# Designing a minibinder for peptide deformylase

The target was peptide deformylase from Bacillaceae.

Target sequence: MFSILTFPNPILFQKAIDVEHIYSVTPLLNEMKTFVENSPHVLGISLPQVGVSKRAFVARFTTGTEILINPNFYILDPTPNSLPSGEGCISLPGIIGIVPRYLIIRISYLSIFGERIFREMGGMDSIIFQHEFDHLEGILFTSKTLQAF

Starting binder sequence: MQLYIIKRLAPDGEVSLITADDGQTEYTLDEAKEVAKDIREENKDTGAQFLVIPADAEEYNLG

Predicted complex (target, then binder):
């Protein structure tokens, strides 16, 4: 089992390194996937948030809950898009913010079987992916909120 | 009409609710912007963050 790290734990601010050996993180990633599937208000969780500074996360997309290893993305439509009720983070309990995200992105990632997958994402899926990707960069959403409201 | 609260996130992770001198905690968006602006200026050397949050927000954690 794993514990969730919370702000201001310094691991949350590290840029994570690539997963070199998928099998070394697969058991933990599967535990994280089960956690997300059983937690209706949690839409994703990254390895840094459980104390492992490696580039992988779990996300609940409209098509299902997925494990994404060594993800990357390109911007297809940079139009700002935000979750209107605000986005939260399990590592920042009780904090919600309005964060501009790119409207449409094209992503790539490895599955737990080593298959490289490419997808386009818009809407909520795009927001979830970018939130989780920021964790791999050592970025919390509080640094990206519209503080000039 | 949507109302907002302001939360303070301290550098050590402590979270607190901002209360005006008269006890007011919920604001219109324009009021919240002005209160947050003033508090951020007043506290610019502390490292604290001041977040304007919908008063009825549900906690959905994106990750």
């Amino acid at each position: 089992m794993f514990s969730i790290l919370t702000f201001p734990n310094p691991i949350l601010f590290q840029k994570a390194i690539d997963v070199e050996h998928i099998y070394s993180v697969t058991p933990l990633l599967n535990e994280m996937k089960t956690f997300v599937e059983n937690s209706p208000h949690v839409l994703g969780i990254s390895l840094p948030q459980v104390g492992v500074s490696k580039r992988a996360f779990v996300a609940r997309f409209t098509t299902g809950t997925e494990i994404l290893i060594n993800p990357n993305f390109y911007i297809l439509d940079p139009t700002p898009n935000s979750l209107p009720s605000g986005e939260g983070c399990i590592s920042l309990p009780g904090i919600i913010g309005i964060v501009p995200r790119y409207l449409i992105i094209r992503i790539s990632y490895l599955s737990i079987f080593g298959e490289r997958i490419f997808r386009e994402m818009g809407g909520m899926d795009s927001i979830i992916f970018q939130h989780e990707f920021d964790h791999l960069e050592g970025i919390l959403f509080t640094s990206k909120t519209l503080q000039a409201f | 009409m949507q109302l907002y609260i302001i939360k303070r996130l301290a550098p050590d992770g402590e979270v607190s609710l901002i209360t005006a001198d008269d006890g007011q905690t919920e604001y219109t968006l324009d009021e919240a912007k002005e209160v947050a602006k003033d508090i951020r200026e007043e506290n610019k050397d502390t490292g604290a963050q001041f977040l304007v949050i919908p008063a009825d927000a549900e906690e959905y954690n994106l990750g």

Every structure and binding effect described here came from computer prediction, not from laboratory measurement.

## The binder's strands and tail

We began with Leu51→Glu, in the binder's third strand. The starting design had no reliable placement on the target, so leucine had no known partners. The mutation was expected to reduce affinity, and we kept the start as the running best. The variant was also unplaced, leaving no contacts to explain the cost of trading a hydrocarbon for a charge.

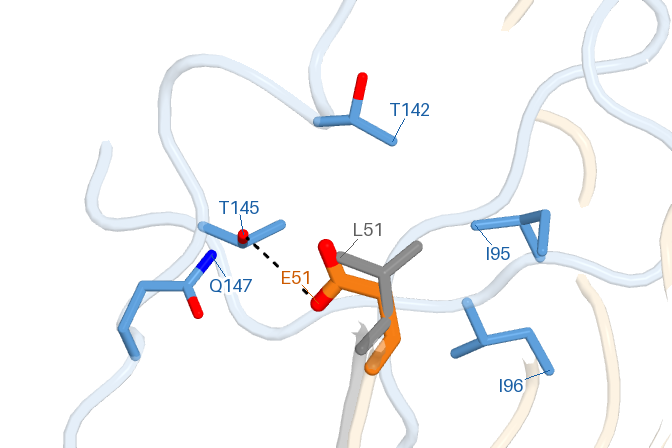
Leu51→Glu near target Ile95, Ile96 and Thr142, with the old side chain gray, the new one orange and target residues blue. Each close-up shows one of several predicted models, with close polar atoms joined by dashes; only those that persist from model to model count as bonds in the text.

Next came Leu9→Ile, in the first strand, again with no known contacts. Predicted binding was reduced, and leucine stayed. The pose remained uncertain, but since these residues are isomers, shape may have mattered: isoleucine branches closer to the backbone.

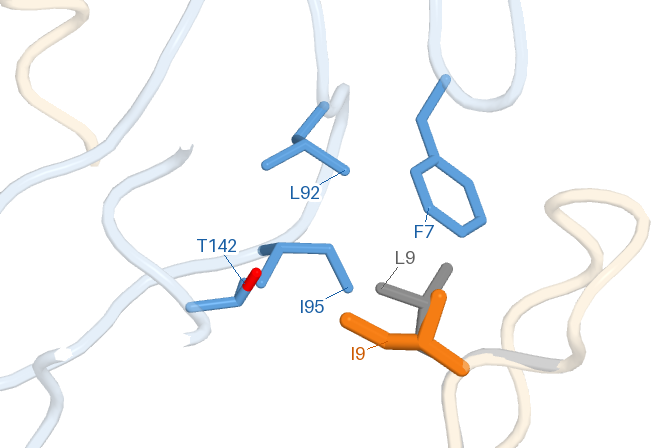
Leu9→Ile beside target Phe7, Leu92, Ile95 and Thr142.

Val15→Thr, in the second strand, came paired with Tyr60→Asn, in the C-terminal tail. Neither original residue had a dependable partner. Predicted binding was essentially unchanged, the more polar variant found no clear pose, and neither mutation was kept.

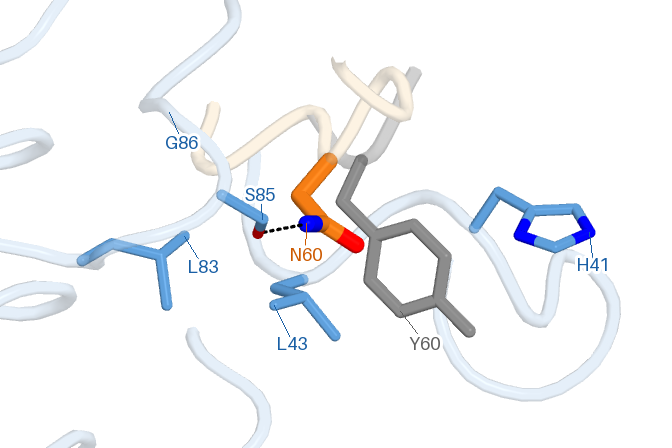
Tyr60→Asn near target His41, Leu43 and Leu83.

We then combined Leu9→Val with Gln49→Trp, in the third strand, still on the unplaced starting design. The pair gave a predicted loss and was dropped. Valine branches early, like isoleucine, but without a trustworthy pose, and with tryptophan alongside, the cause stayed open.

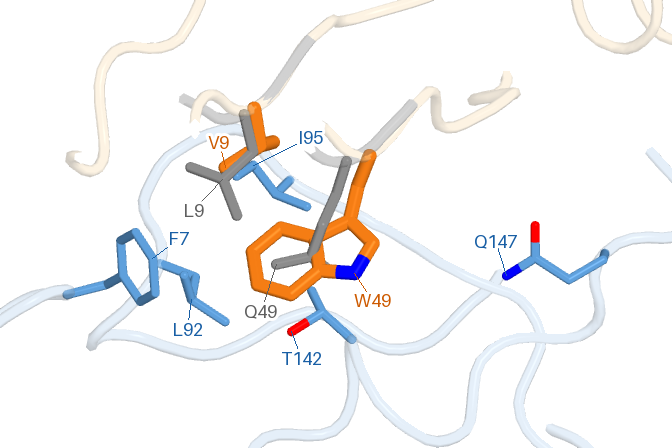
Leu9→Val and Gln49→Trp with target Phe7, Leu92, Ile95, Thr142 and Gln147.

Leu62→Ala shortened the tail's penultimate residue, whose partners were likewise unknown. By the model, this variant was less likely to bind, so the start stood. No firm pose emerged, and lost hydrophobic surface was only a guess at the reason.

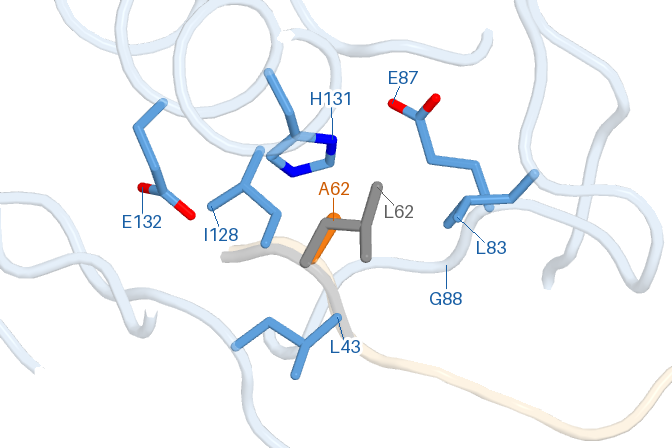
Leu62→Ala among target Leu43, Glu87, Ile128 and His131.

Ile53→Gln put an amide in the third strand, where isoleucine had no established contacts. It produced a large predicted gain and became the running best. The binder now had a credible pose, with Gln53 lying against target Ile96 and hydrogen-bonding to its backbone. A neutral polar group probably suited this stretch of target backbone better than a branched hydrocarbon did.

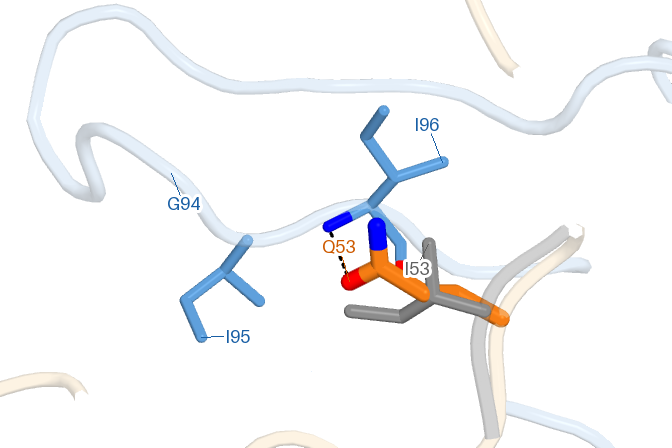
Ile53→Gln beside target Gly94, Ile95 and Ile96.

## The rim of the interface and the tail's tip

The next variant carried Pro11→Trp and Glu59→Trp. Pro11, in a binder loop, only grazed target Phe7 and Pro8, while Glu59, in the tail, bonded to the backbone of target Gly94 and rested on Ile96. Predicted binding fell, and both were discarded. Trp11 made no closer contact, and Trp59 merely brushed target His41. Binder Lys33 and Ala57 also lost their packing. Removing the glutamate's contacts was a plausible cause, though the mutations were not separated.

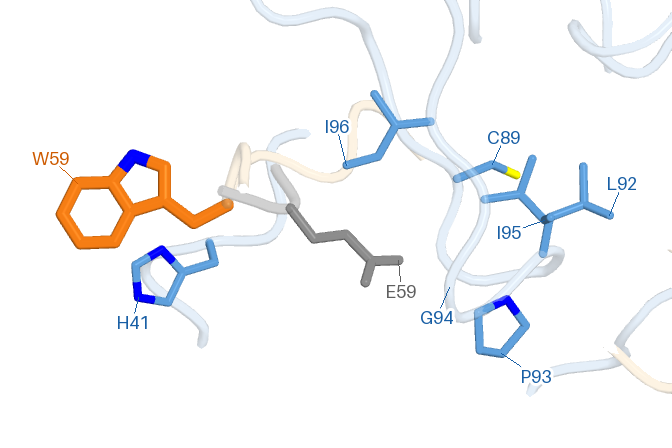
Glu59→Trp with target His41, Gly94 and Ile96.

Arg40→Leu altered the binder's helix, where arginine lay along target Gln147 and hydrogen-bonded to its backbone. This was predicted to diminish binding, so arginine remained. Leucine held no lasting contact, presumably lacking both the reach and the hydrogen-bond donors to engage the target's C-terminal stretch.

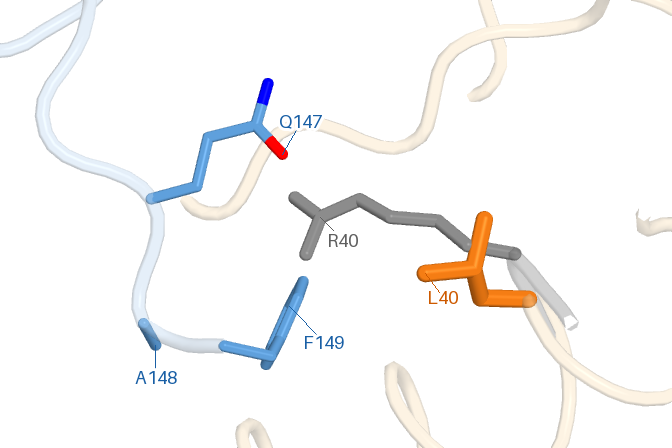
Arg40→Leu near target Gln147, Ala148 and Phe149.

Asp12→Glu lengthened a binder loop residue that skimmed target Phe7 and Pro8. The model saw no real change in binding, and the running best stayed. Glutamate touched the same residues just as lightly, suggesting that extra length offered little here.

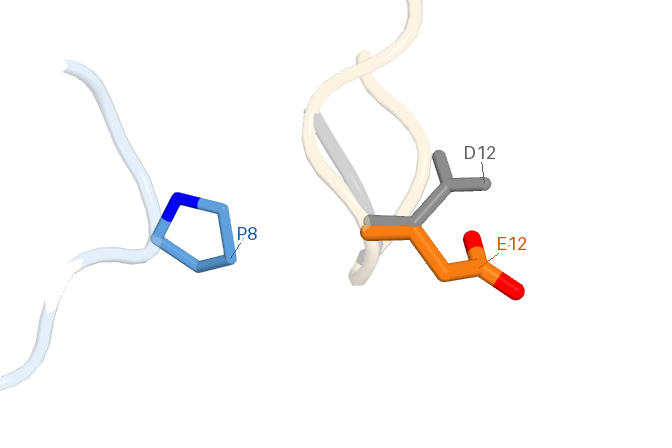
Asp12→Glu next to target Pro8.

Gly63→Lys changed the binder's final residue. The glycine's backbone hydrogen-bonded to target Gln49, His131, Glu132 and His135, and to the backbone of Ile90. His131, Glu132 and His135 belong to the enzyme's conserved active-site motif. The variant showed a predicted loss and was set aside. Lys63 bonded only to the backbones of target Gly88 and Ile90, while binder Tyr60 and Asn61 lost backbone bonds to target Gly88 and Leu43, respectively. The pocket probably had no room for lysine, forcing the tail to shift.

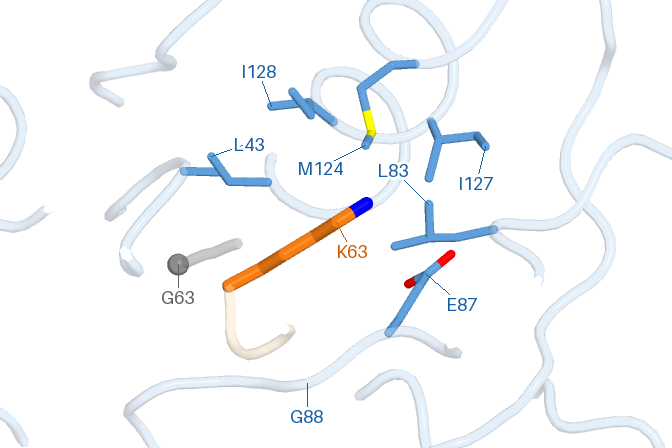
Gly63→Lys, with the old binder laid onto the new pose, among target Leu43, Glu87, Gly88 and Ile128.

Gln53→Glu and Glu59→Asp were tried together. Both original residues rested on target Ile96, with Gln53 bonding to its backbone and Glu59 to that of target Gly94. The pair was expected to reduce affinity sharply and was not retained. The complex no longer had a reliable pose. Either the new negative charge at 53 or the shorter reach at 59 could have been responsible.

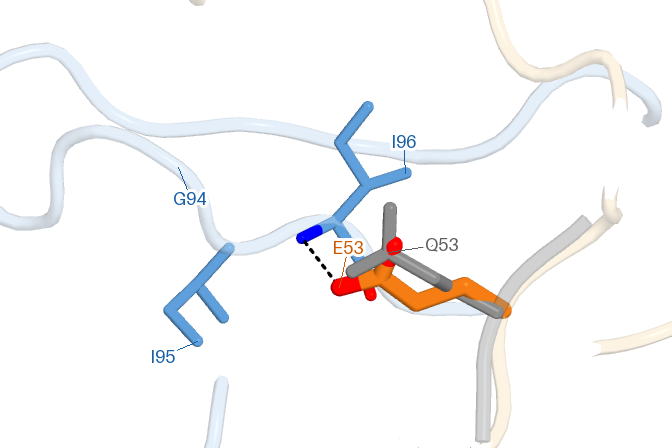
Gln53→Glu beside target Gly94, Ile95 and Ile96.

Gly13→Met added a side chain in the binder's second strand, where glycine had only faint contact with target Phe7 and Pro8. Predicted binding was greatly reduced, and glycine stayed. Again the pose became uncertain. Such faint contacts could not explain this; perhaps the binder needed glycine's unusual backbone angles as it came out of the preceding loop.

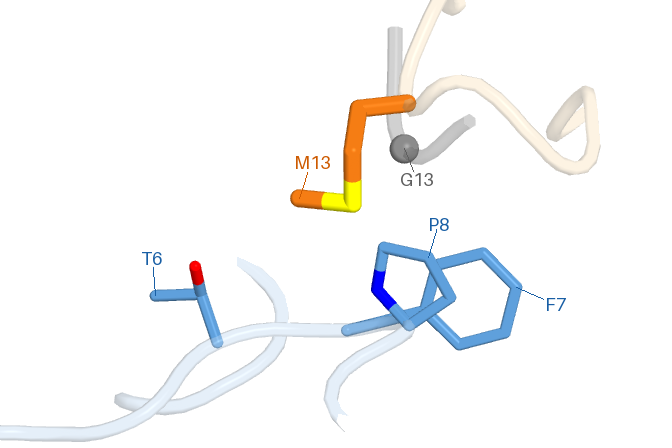
Gly13→Met near target Thr6, Phe7 and Pro8.

## The tail's groove

Asn61→Tyr enlarged a tail residue that made backbone-to-backbone bonds with target His41 and Leu43. Asparagine also nestled against target Val42, Gly88, Cys89 and Ile90 and bonded to the Cys89 backbone. The mutation was expected to enhance affinity, and this variant became the running best.

Tyrosine kept the His41 and Leu43 bonds and still lay against Val42, Cys89 and Ile90. Binder Lys7 gained packing on target Ile95, and binder Glu58 engaged target His41. The ring probably filled this largely hydrophobic spot better, outweighing the loss of the tail's hydrogen bonds to target Cys89, Gly44 and His135.

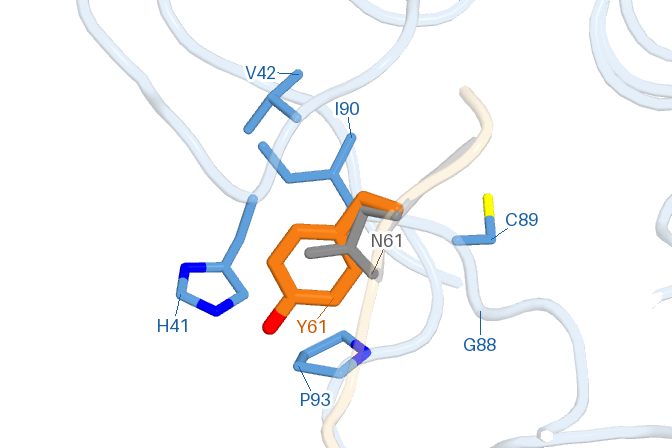
Asn61→Tyr among target His41, Val42, Cys89 and Ile90.

We next paired Gln49→Gly with Leu62→Pro. Binder Gln49 lightly touched target Phe7 and Thr142. Leu62 sat against target Leu43, Glu87, Ile127, Ile128 and His131, and its backbone bonded with that of Gly88. The result was a large predicted loss, so neither went forward. Gly49 made no persistent contact, and Pro62 lost Leu43, Ile127 and the Gly88 bond, although binder Tyr61 picked up contacts. Proline is compact and lacks a backbone NH, which could explain this, but glycine may also have loosened the third strand.

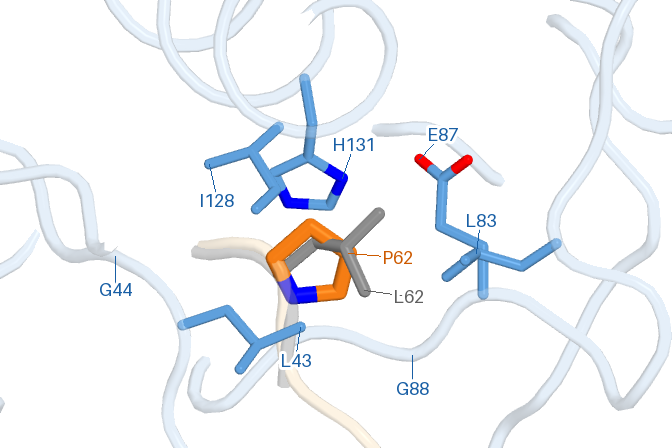
Leu62→Pro among target Leu43, Glu87, Gly88, Ile128 and His131.

## Around target Gly94, Ile95 and Ile96

Lys7→His changed the binder's first strand, where lysine bonded to the backbone of target Gly94 and lay across Ile95. By the model, the variant was far less likely to bind, and lysine was retained. Histidine hardly reached either residue. Binder Leu9 slid from target Phe7 and Leu92 to Thr142, and binder Leu51 left target Ile95. New hydrogen bonds from binder Arg40 and Gln53 did not compensate. Lysine's long, amine-tipped chain probably helped hold the sheet in position.

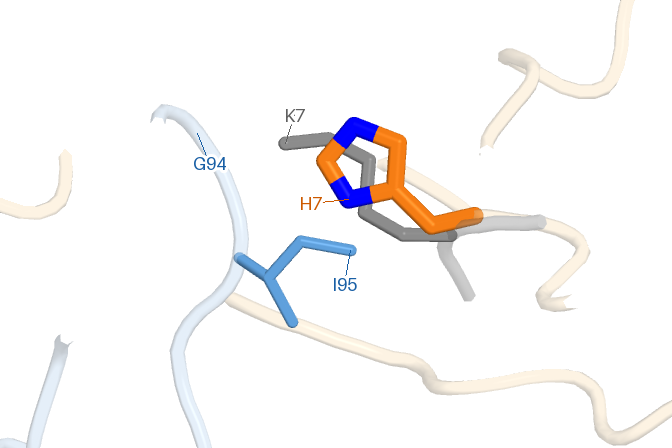
Lys7→His beside target Gly94 and Ile95.

Ile18→Leu came with Leu51→Phe. Ile18, in a binder loop, had no regular target contact, whereas Leu51 pressed on target Ile95 and Thr142. Predicted binding was improved, and both mutations entered the running best. Leu18 stayed off the interface, and Phe51 kept leucine's partners. Binder Gln53 added a bond to the target Gly94 backbone and, with Pro54, met target Phe149, while binder Lys7 lost its packing on Ile95. A broad ring may cover this patch better, consistent with glutamate's earlier showing at 51, but the gain belonged to the pair.

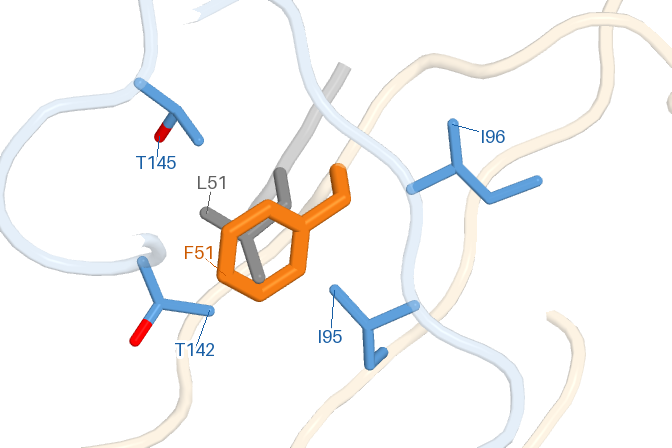
Leu51→Phe near target Ile95, Ile96, Thr142 and Thr145.

Glu59→Gly removed the tail side chain that bonded to the target Gly94 backbone and rested on Gly94 and Ile96. This was predicted to diminish binding, and glutamate stayed. Glycine only grazed target Gly86 and Ile96; binder Glu58 lost its packing on target His41, though Tyr60 gained some on Leu43. As a lone mutation, it supported the idea that glutamate's reach and hydrogen bond steadied the tail.

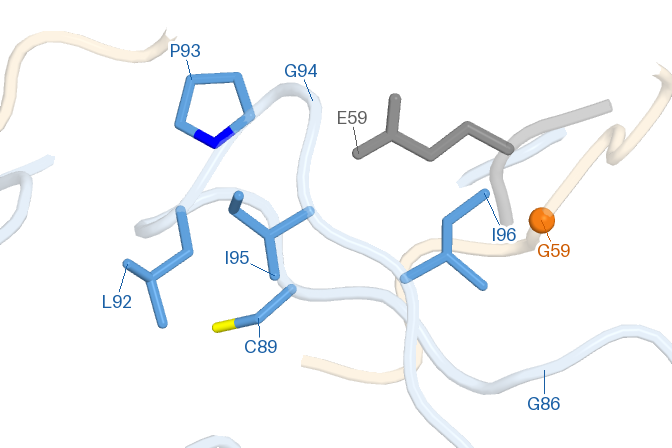
Glu59→Gly near target Gly86, Gly94 and Ile96.

Gln53→Ser shortened a residue that now bonded to the backbones of target Gly94 and Ile96 and lay against Ile96 and Phe149. Predicted binding was about the same, so the running best kept glutamine. Serine retained only the packing on Ile96. Binder Tyr4 and Pro54 left target Phe149, while binder Leu9, Val15 and Lys33 gained contacts. Glutamine's hydrogen bonds thus seemed dispensable in this design, and its earlier benefit may have come partly from removing isoleucine.

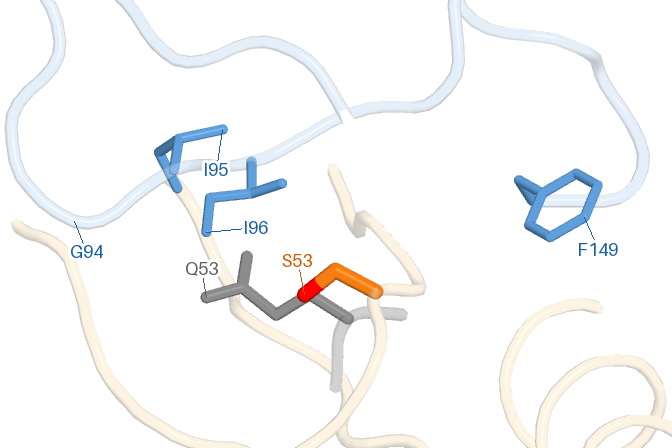
Gln53→Ser beside target Gly94, Ile95, Ile96 and Phe149.

## What this target wants from a binder

The best design overall carried Ile18→Leu, Leu51→Phe, Ile53→Gln and Asn61→Tyr. It had a well-defined modelled interface and was far more likely to bind than the start, by the model.

Final binder sequence: MQLYIIKRLAPDGEVSLLTADDGQTEYTLDEAKEVAKDIREENKDTGAQFFVQPADAEEYYLG

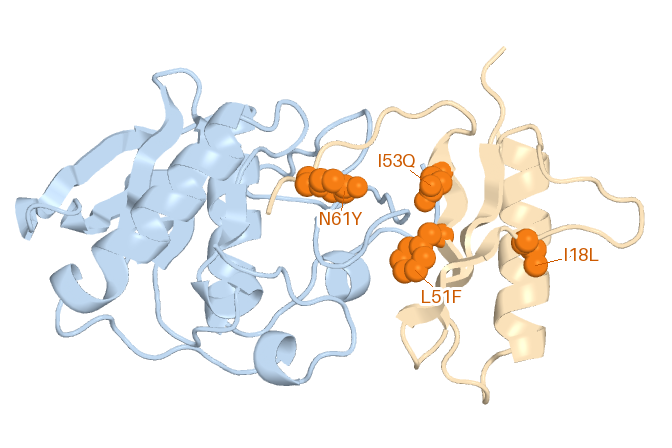
The final complex, with the target pale blue, the binder pale orange and side chains that differ from the start as orange spheres.

The predictions favored a binder tail held by backbone hydrogen bonds to target His41, Leu43, Gly88 and Ile90. Along it, they preferred tyrosine at 61 against target Val42, Cys89 and Ile90, leucine at 62 against target Leu43, Met124 and Ile127, and a terminal glycine small enough to reach target Gln49, His131 and Glu132.

Around target Gly94 to Ile96, they favored long polar side chains that reached the backbone, binder Lys7 and Glu59, and a neutral polar residue at 53, either glutamine or serine. Hydrophobic residues suited binder position 51, over target Ile95 and Thr142, and position 9, over target Phe7 and Leu92. Binder Arg40 supplied the reach to target Gln147.

The predictions argued against shortening binder residues 7, 40, 59 or 62, placing glutamate at 51 or isoleucine at 9 or 53, and adding bulk at Gly13 or Gly63.